The target here is a UspA domain-containing protein from Desulfobacterales, a member of the universal stress protein family. The binder is a minibinder of 85 residues, and the question throughout is which changes to it improve the fit.

The target sequence is: MKQISKIMVALGFTDYAQGTFDYAVTLAESLDAELFIASIINSKDVDAVGAISSLGYEVDGEHYIRGIKEERKKLLQGILDQSPCTRCNIPVVFRTGHPIEELLKLTIEENADLIIMGVKGRTDLKNILMGSVAEKMFRKSPVPILSYRDKESSRRLQKRIAS

The starting binder sequence is: DDDDDDDDDDDRRRFRRRRGGSGTREWFRRTMRRIQKMLPELRQMFRDNRNSKNPSKSERRKINRLLRKIVKLIRRFRDELERLQ

Co-folded model of the target and the binder:
Amino acid sequence: MKQISKIMVALGFTDYAQGTFDYAVTLAESLDAELFIASIINSKDVDAVGAISSLGYEVDGEHYIRGIKEERKKLLQGILDQSPCTRCNIPVVFRTGHPIEELLKLTIEENADLIIMGVKGRTDLKNILMGSVAEKMFRKSPVPILSYRDKESSRRLQKRIAS
Amino acid sequence: DDDDDDDDDDDRRRFRRRRGGSGTREWFRRTMRRIQKMLPELRQMFRDNRNSKNPSKSERRKINRLLRKIVKLIRRFRDELERLQ
Repeated sequence: MKQISKIMVALGFTDYAQGTFDYAVTLAESLDAELFIASIINSKDVDAVGAISSLGYEVDGEHYIRGIKEERKKLLQGILDQSPCTRCNIPVVFRTGHPIEELLKLTIEENADLIIMGVKGRTDLKNILMGSVAEKMFRKSPVPILSYRDKESSRRLQKRIAS
Repeated sequence: DDDDDDDDDDDRRRFRRRRGGSGTREWFRRTMRRIQKMLPELRQMFRDNRNSKNPSKSERRKINRLLRKIVKLIRRFRDELERLQ
């Protein structure tokens, strides 16, 4: 059995970020494994800003990226303040690009043994499953993936199964 | 409450797959209409912020929130078009 020594937690900073991170910290401590945070800014979002700019609106991709990074840094500080790991110095890696490609590159570059990521909320509610990034990572990852579901999402899925 | 309508969009995608193509066309129309309504508001916010001598952090956050909503809708629109190709 392959030992898990290094965990990448992929945070999209959605409703799942706190729970996903806390679970990753708990697991990393239980396994005595290293942990780092990956945050990918989707280049398709930047391209969408370019479309808005092409229509004559005063926005650009650099503005969008700066705003997202600022917001994510603030959310991350809040997550760390509420984390059960009080003395963790957990590296954060930001990338801009295709989420699947960038996460897979980081997996190899950092020698991650396990990827932890949340499931996108809307997919949980109706009959399935996980967001398109999570689904594709599940198919393409060279290492195991753990998909975190919070209590509310779990309850919704249980309700759907029982019906 | 910054990210409204996430559940609605997934429901319509699943619903359309079960019900056929006419719901798909209506979804595209509604989504484009939403984008078209939001873009003039964004432009006005940029004009108001640029003309202010002391723009607040609150106003910048509102602009960024609206921008993210528009980006999200454009992405959903484009992603759905790609899926149908």

The binder folds into three helices, and the second and third do most of the touching. From helix 2, L39 rests against the target's I52 and Y57, R43 lies on Y57, F46 covers E58 and V59, and R50 forms a salt bridge with E58. From helix 3, L67, I70, V71 and I74 cover a largely greasy stretch including the target's A48, I52, V59 and Y64. Around that stretch, R68 pairs with the target's E71, R75 with D45, and E82 with K44. Helix 1 sits mostly away from the target. Everything below, structures and effects alike, was computed from modelled interfaces; none of it was measured in an experiment.

What happens when helix 2 takes L42W and helix 3 takes R78M? The design is predicted to be very helpful, and it becomes the parent sequence. L42 only grazed the target's I52 and V59, whereas W42 lies firmly against Y57. R78 had loose contacts with D47, A48 and A51, and M78 has no steady contact. The pose also shifts: R43 now hydrogen-bonds to the backbone of the target's G56, and R47 pairs with E58, while F46 loses V59. A likely reason for the gain is that tryptophan offers a broad aromatic face to a tyrosine, though the two swaps were not tested apart.

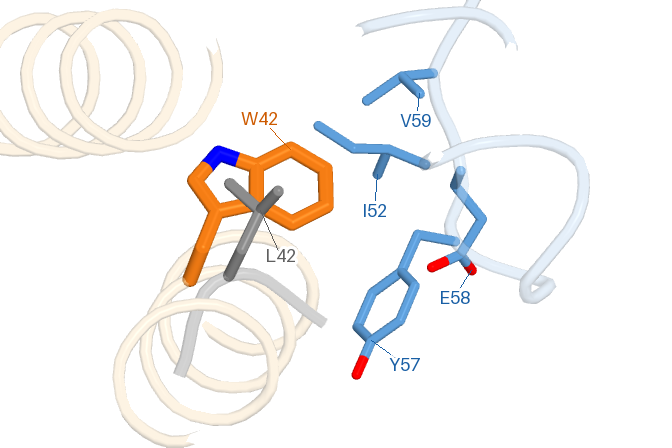
Close-up of L42W near the target's I52, Y57, E58 and V59, with the old side chain in gray, the new one in orange and the target's residues in blue. Each close-up shows one of several predicted models, with close polar atoms joined by dashes; the text follows the consensus of the predictions, so the two can differ.

Can helix 3 accept asparagine twice, as L67N/R83N? This is expected to hurt badly, so the parent sequence stays. L67 sits against the target's V59 and Y64, while R83 has no steady contact to lose. With both swaps in place, the model no longer settles on a believable way for the two proteins to meet. The suspect is N67, since a polar amide is a poor replacement for leucine beside greasy neighbors.

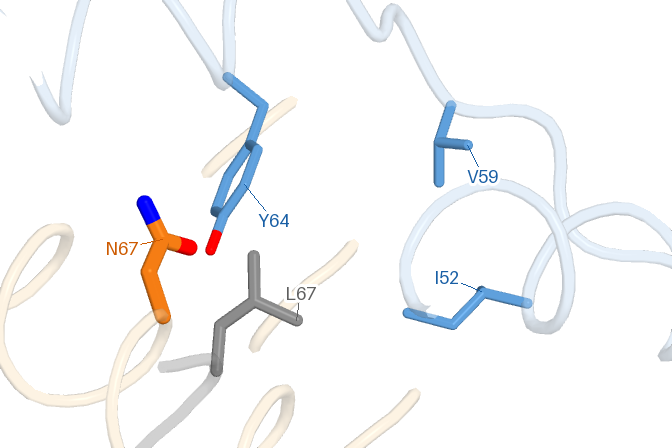
Close-up of L67N, with the target's I52, V59 and Y64.

What about one swap in each helix, F15Y/R43S/L67P? The modelled interaction gets far weaker, and the parent sequence is kept. F15 makes no steady contact, but R43 holds the backbone of the target's G56 and lies on Y57, and L67 covers V59 and Y64. No trustworthy arrangement survives the change. Proline tends to break helices, which may be the main problem, but serine is also too short to replace arginine's reach, and the design cannot separate the two.

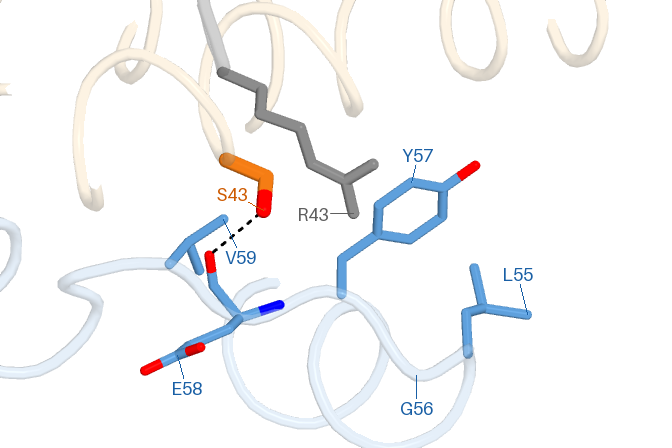
Close-up of R43S, with the target's L55, G56, Y57, E58 and V59.

Does R14N/L39F/K72H suit the binder? It is predicted to be very harmful, and the parent sequence carries on. R14 merely grazes the target's L125 and K72 has no steady contact, so L39, nestled against I52 and Y57, is the one with most to lose. The docked arrangement becomes unreliable. Phenylalanine is greasy too, so polarity is not the issue at 39; its larger ring may simply not fit, although the other swaps could contribute.

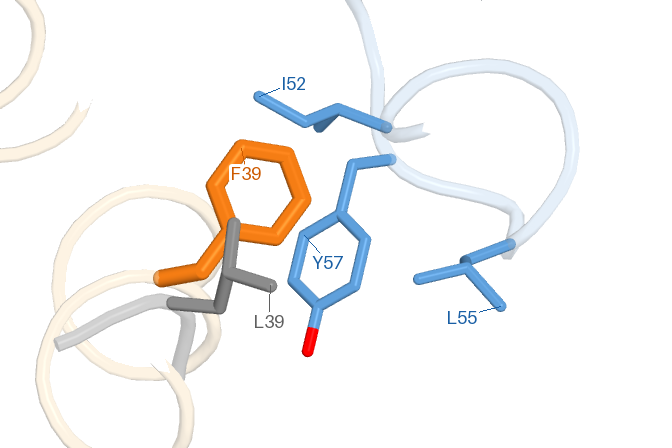
Close-up of L39F, with the target's I52, L55 and Y57.

Can helix 2 take P40Y together with R50K? The modelled interaction gets plainly weaker, so the parent sequence remains. The swapped positions barely register the change: Y40 still only brushes the target's Y57, as P40 did, and K50 keeps the salt bridge to E58, as expected when one positive charge replaces another. The differences lie elsewhere. The pose shifts, R43 lets go of the G56 backbone and R47 loses its pairing with E58. Those losses may account for the drop, but the contacts don't show which swap sets them off.

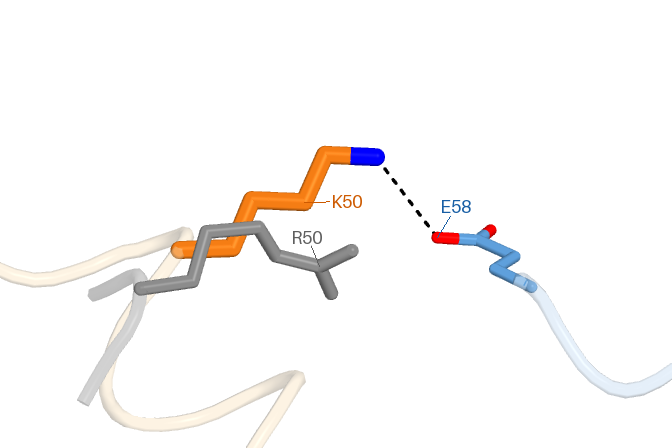
Close-up of R50K, with the target's E58.

How does D11T/R14Y/D79Y fare, with two swaps in helix 1 and one in helix 3? It is predicted to be harmful, and the parent sequence is retained. Neither T11 nor Y14 has a steady contact, and the residues they replace had little or none. D79 is different: it forms a salt bridge with the target's K44, and Y79 has no steady contact at all. V71 also loses its hold on Y64 as the pose moves. Losing a negative charge opposite a lysine is the plainest explanation, though not an isolated one.

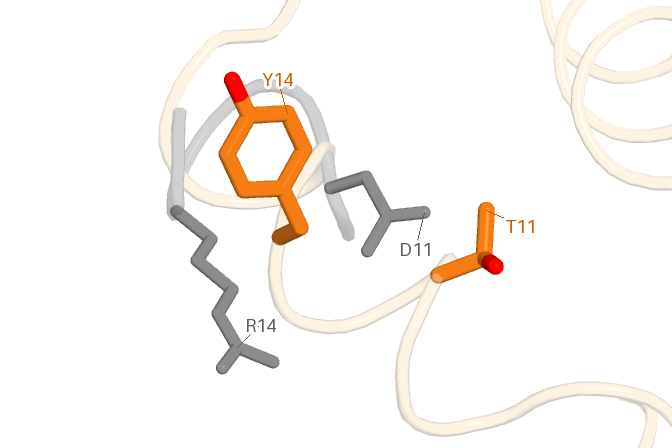
Close-up of R14Y and D11T, where no target residue is near enough to be drawn.

Is tyrosine any use at position 39, in the pair F15M/L39Y? The design is expected to hurt a great deal, and the parent sequence stands. F15 has no steady contact before the swap, while L39 rests on the target's I52 and Y57. The model again fails to find a convincing pose. Tyrosine, like phenylalanine, is bulkier than leucine, so crowding is a reasonable guess at this position, with F15M still a possible contributor.

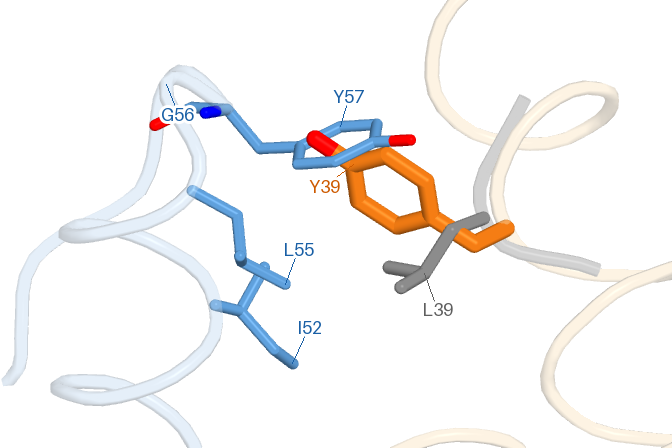
Close-up of L39Y, with the target's I52, L55, G56 and Y57.

What if L39Y comes instead with G23L and R43F? The modelled interaction gets much weaker, and the parent sequence is unchanged. This time there is a pose to inspect, but it is a different one. Y39 has lost both I52 and Y57, F43 only skims Y57, and L23 makes no steady contact, just like the glycine before it. Phenylalanine cannot replace arginine's hydrogen bond to the backbone of the target's G56, which may be part of the cost.

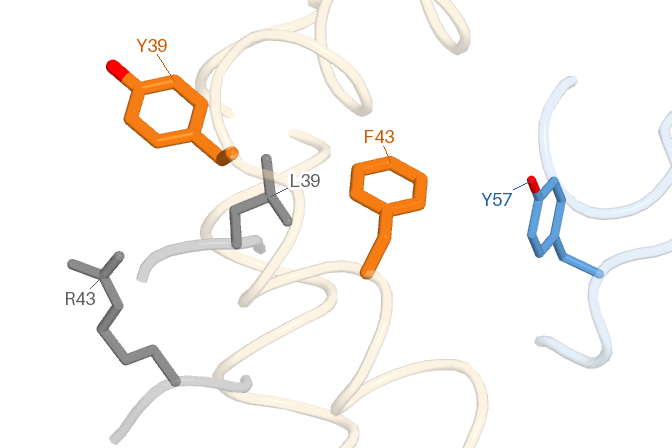
Close-up of R43F and L39Y, with the target's Y57.

Does the binder gain from D9E/F46R/D79E? It is predicted to be helpful, and this design becomes the new parent sequence. F46 lay against the target's E58; R46 forms a salt bridge with that residue and hydrogen-bonds to its backbone. At 79 the negative charge is kept, and E79 lies against K44. D9 only brushed R122, and E9 has no steady contact. R43 and R47 lose their bonds to G56 and E58, so those bonds are evidently not indispensable. Placing a positive charge beside E58 is the likeliest source of the gain, although the three swaps arrived together.

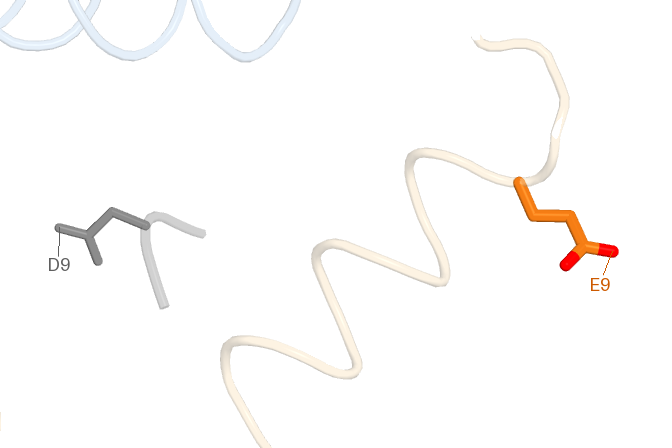
Close-up of D9E, where no target residue is near enough to be drawn.

Can leucine serve at two places on helix 3, as V71L/E79L? This is predicted to be very harmful, so the parent sequence holds. V71 fits against the target's D45 and Y64, and E79 lies on K44. With leucine at both, no dependable pose emerges. L79 gives up the negative charge that suits a lysine, which may matter; whether the slightly larger L71 is also a problem can't be told from this pair.

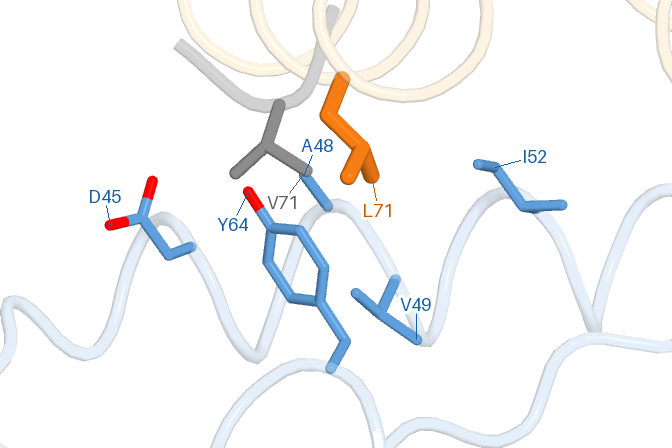
Close-up of V71L, with the target's D45, A48, V49, I52 and Y64.

What do L67M and I74S do together? The modelled interaction gets weaker, and the parent sequence is kept. M67 still covers the target's Y64, much as L67 did. I74, however, sits firmly on A48 and I52, and S74 only grazes them. M78 picks up contacts with D47 and A48 as the pose shifts, yet that does not make up the difference. The probable reason is that serine is too small and too polar to fill isoleucine's place.

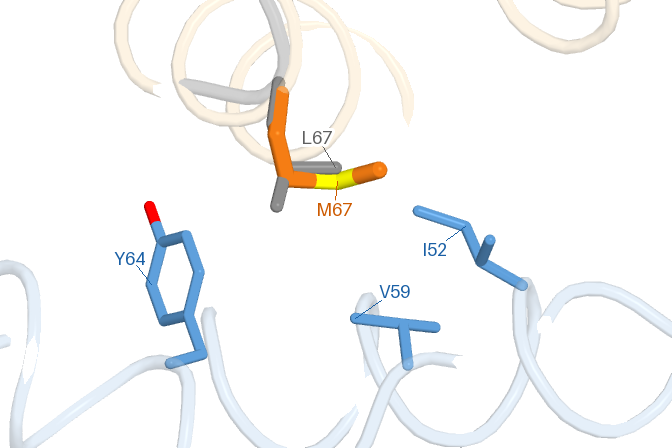
Close-up of L67M, with the target's I52, V59 and Y64.

How about R14H/I74E/E79N? It is expected to hurt severely, and the parent sequence stays in place. R14 has no steady contact, but I74 covers the target's A48 and I52, and E79 lies against K44. The predicted complex loses any reliable form. A charged glutamate is badly suited to the greasy spot at 74, and that is a fair inference for the failure, though N79 also discards a useful charge.

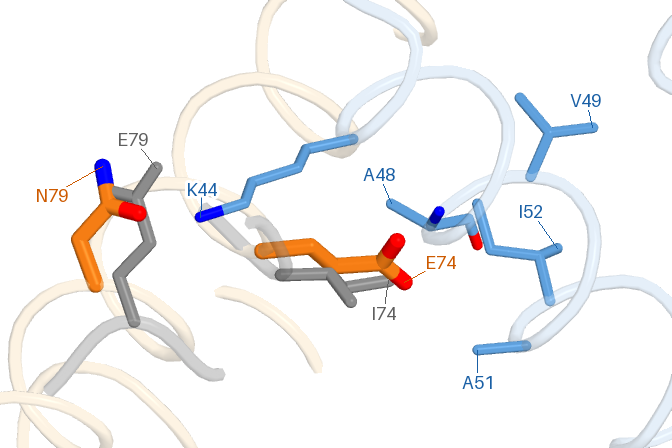
Close-up of I74E and E79N, with the target's K44, A48, V49, A51 and I52.

Would L67F/I74V reshape the middle of helix 3 usefully? The design is predicted to be helpful, and it takes over as the parent sequence. L67 was reaching only Y64, while F67 covers the target's V49, I52, V59 and Y64. V74 keeps the contacts I74 had with A48 and I52. M78 now touches D47 and A48, while R50 loses its salt bridge with E58 and R68 its contact with Y64. The larger aromatic surface at 67 probably drives the gain, but V74 came with it.

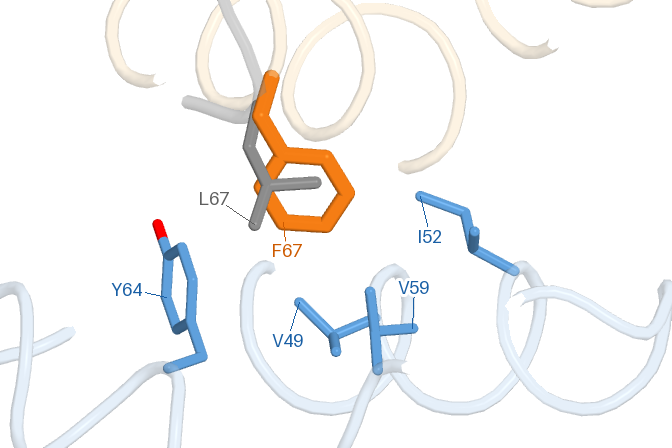
Close-up of L67F, with the target's V49, I52, V59 and Y64.

Do two arginines on helix 3 matter, when changed as R61Q/R68Q? The pair is predicted to be harmless, with the modelled interaction about level, so the parent sequence is not replaced. R61 has no steady contact, and neither does Q61. R68 lies on the target's I68 and pairs with E71; Q68 keeps I68 and hydrogen-bonds to E71 in place of the salt bridge. Glutamine is long and polar enough to stand in here, it seems, even without the charge.

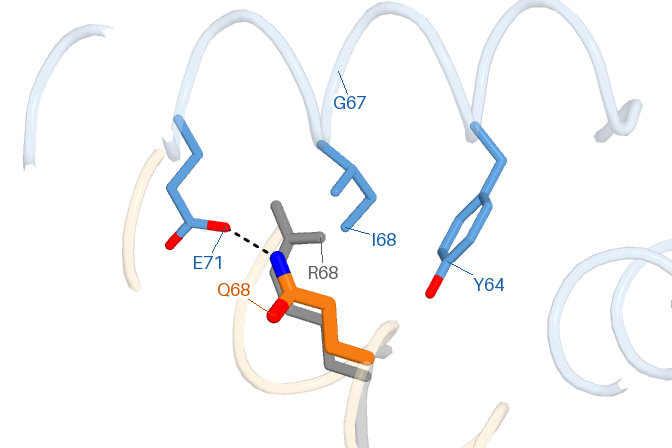
Close-up of R68Q, with the target's Y64, G67, I68 and E71.

Is there room for I70V and R75H in helix 3? The modelled interaction becomes much weaker, and the parent sequence remains. I70 only brushes the target's I52, and valine is a mild change. R75 is more engaged, lying on K44 and D45 with a salt bridge to D45. The model can't place the new version with any assurance. Histidine is shorter and usually uncharged, so a weakened partner for D45 is the natural suspicion, not a proven cause.

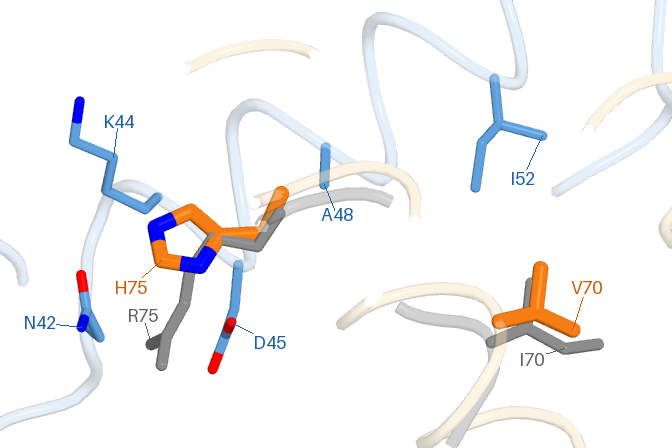
Close-up of R75H and I70V, with the target's N42, K44, D45, A48 and I52.

What if larger side chains go in at three sites, as D7M/P40Y/I70W? This is predicted to be very harmful, and the parent sequence survives. D7 has no steady contact, while P40 and I70 only brush the target's Y57 and I52. Even so, the pose stops being believable. Tryptophan is far bulkier than isoleucine and might crowd helix 3, but such light starting contacts don't really explain so large a drop.

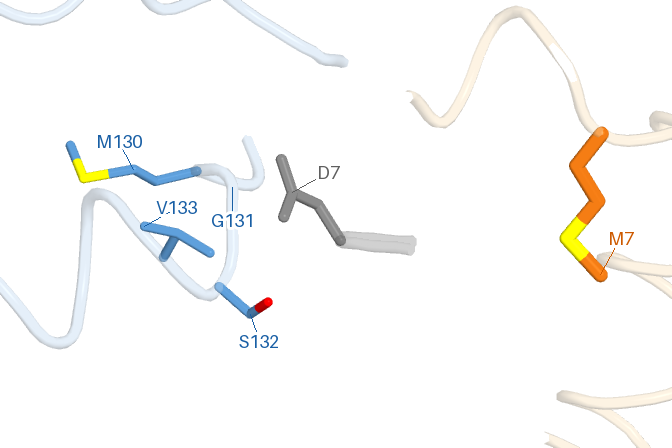
Close-up of D7M, with the target's M130, G131, S132 and V133.

Finally, can the binder do without the long side chain at 68, in D1E/D11L/R68A? It is predicted to be harmful, and the parent sequence is left as it was. D1 only grazed the target's R122, E1 has no steady contact, and position 11 has none before or after. R68 gives up both I68 and the salt bridge with E71, and A68 replaces neither. Alanine is too short and has no polar group to offer, which fits the contrast with the tolerated glutamine.

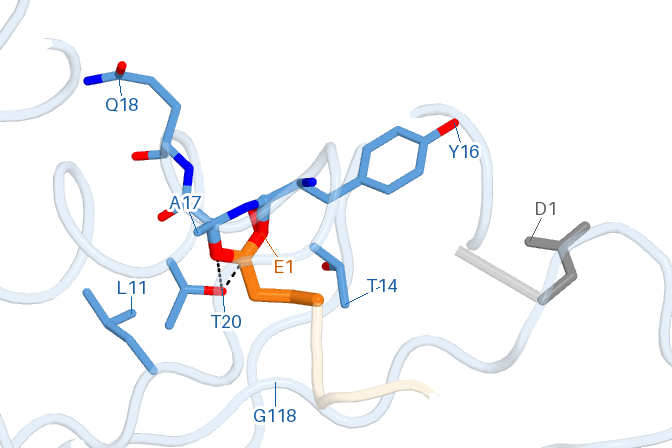
Close-up of D1E, with the target's L11, T14, Y16, A17, Q18, T20 and G118.

The best design overall is therefore the one carrying L42W/R78M, D9E/F46R/D79E and L67F/I74V, and it is predicted to be far better than the start.

The final binder sequence is: DDDDDDDDEDDRRRFRRRRGGSGTREWFRRTMRRIQKMLPEWRQMRRDNRNSKNPSKSERRKINRLFRKIVKLVRRFMEELERLQ

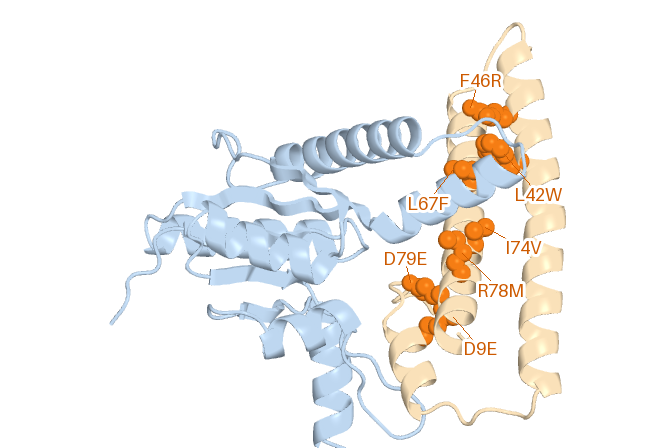
The whole final complex, with the target in pale blue, the binder in pale orange and the side chains that differ from the start as orange spheres.

What does this target want from a binder? The predictions favor a greasy center with charges matched around it. On helix 2, they favor leucine at 39, against the target's I52 and Y57; the larger rings of phenylalanine and tyrosine appear only in losing designs. Tryptophan at 42 suits Y57, and arginine at 46 suits E58, though both arrived with other swaps.

On helix 3, position 67 favors a broad greasy side chain, with phenylalanine covering the most ground, and asparagine and proline look like poor choices. Position 74 needs isoleucine or valine over A48 and I52, not serine or glutamate. An acid at 79 faces K44, and every design that removed it lost ground, always with other swaps present. Arginine at 75 matches D45, and position 68 needs length and polarity to reach E71, whether from arginine or glutamine.

The things to avoid are polar or charged groups in the greasy center, oversized rings at 39, and the loss of a charge that already has a partner. Helix 1 offers little direct contact, so swaps there are hard to judge from the interface alone.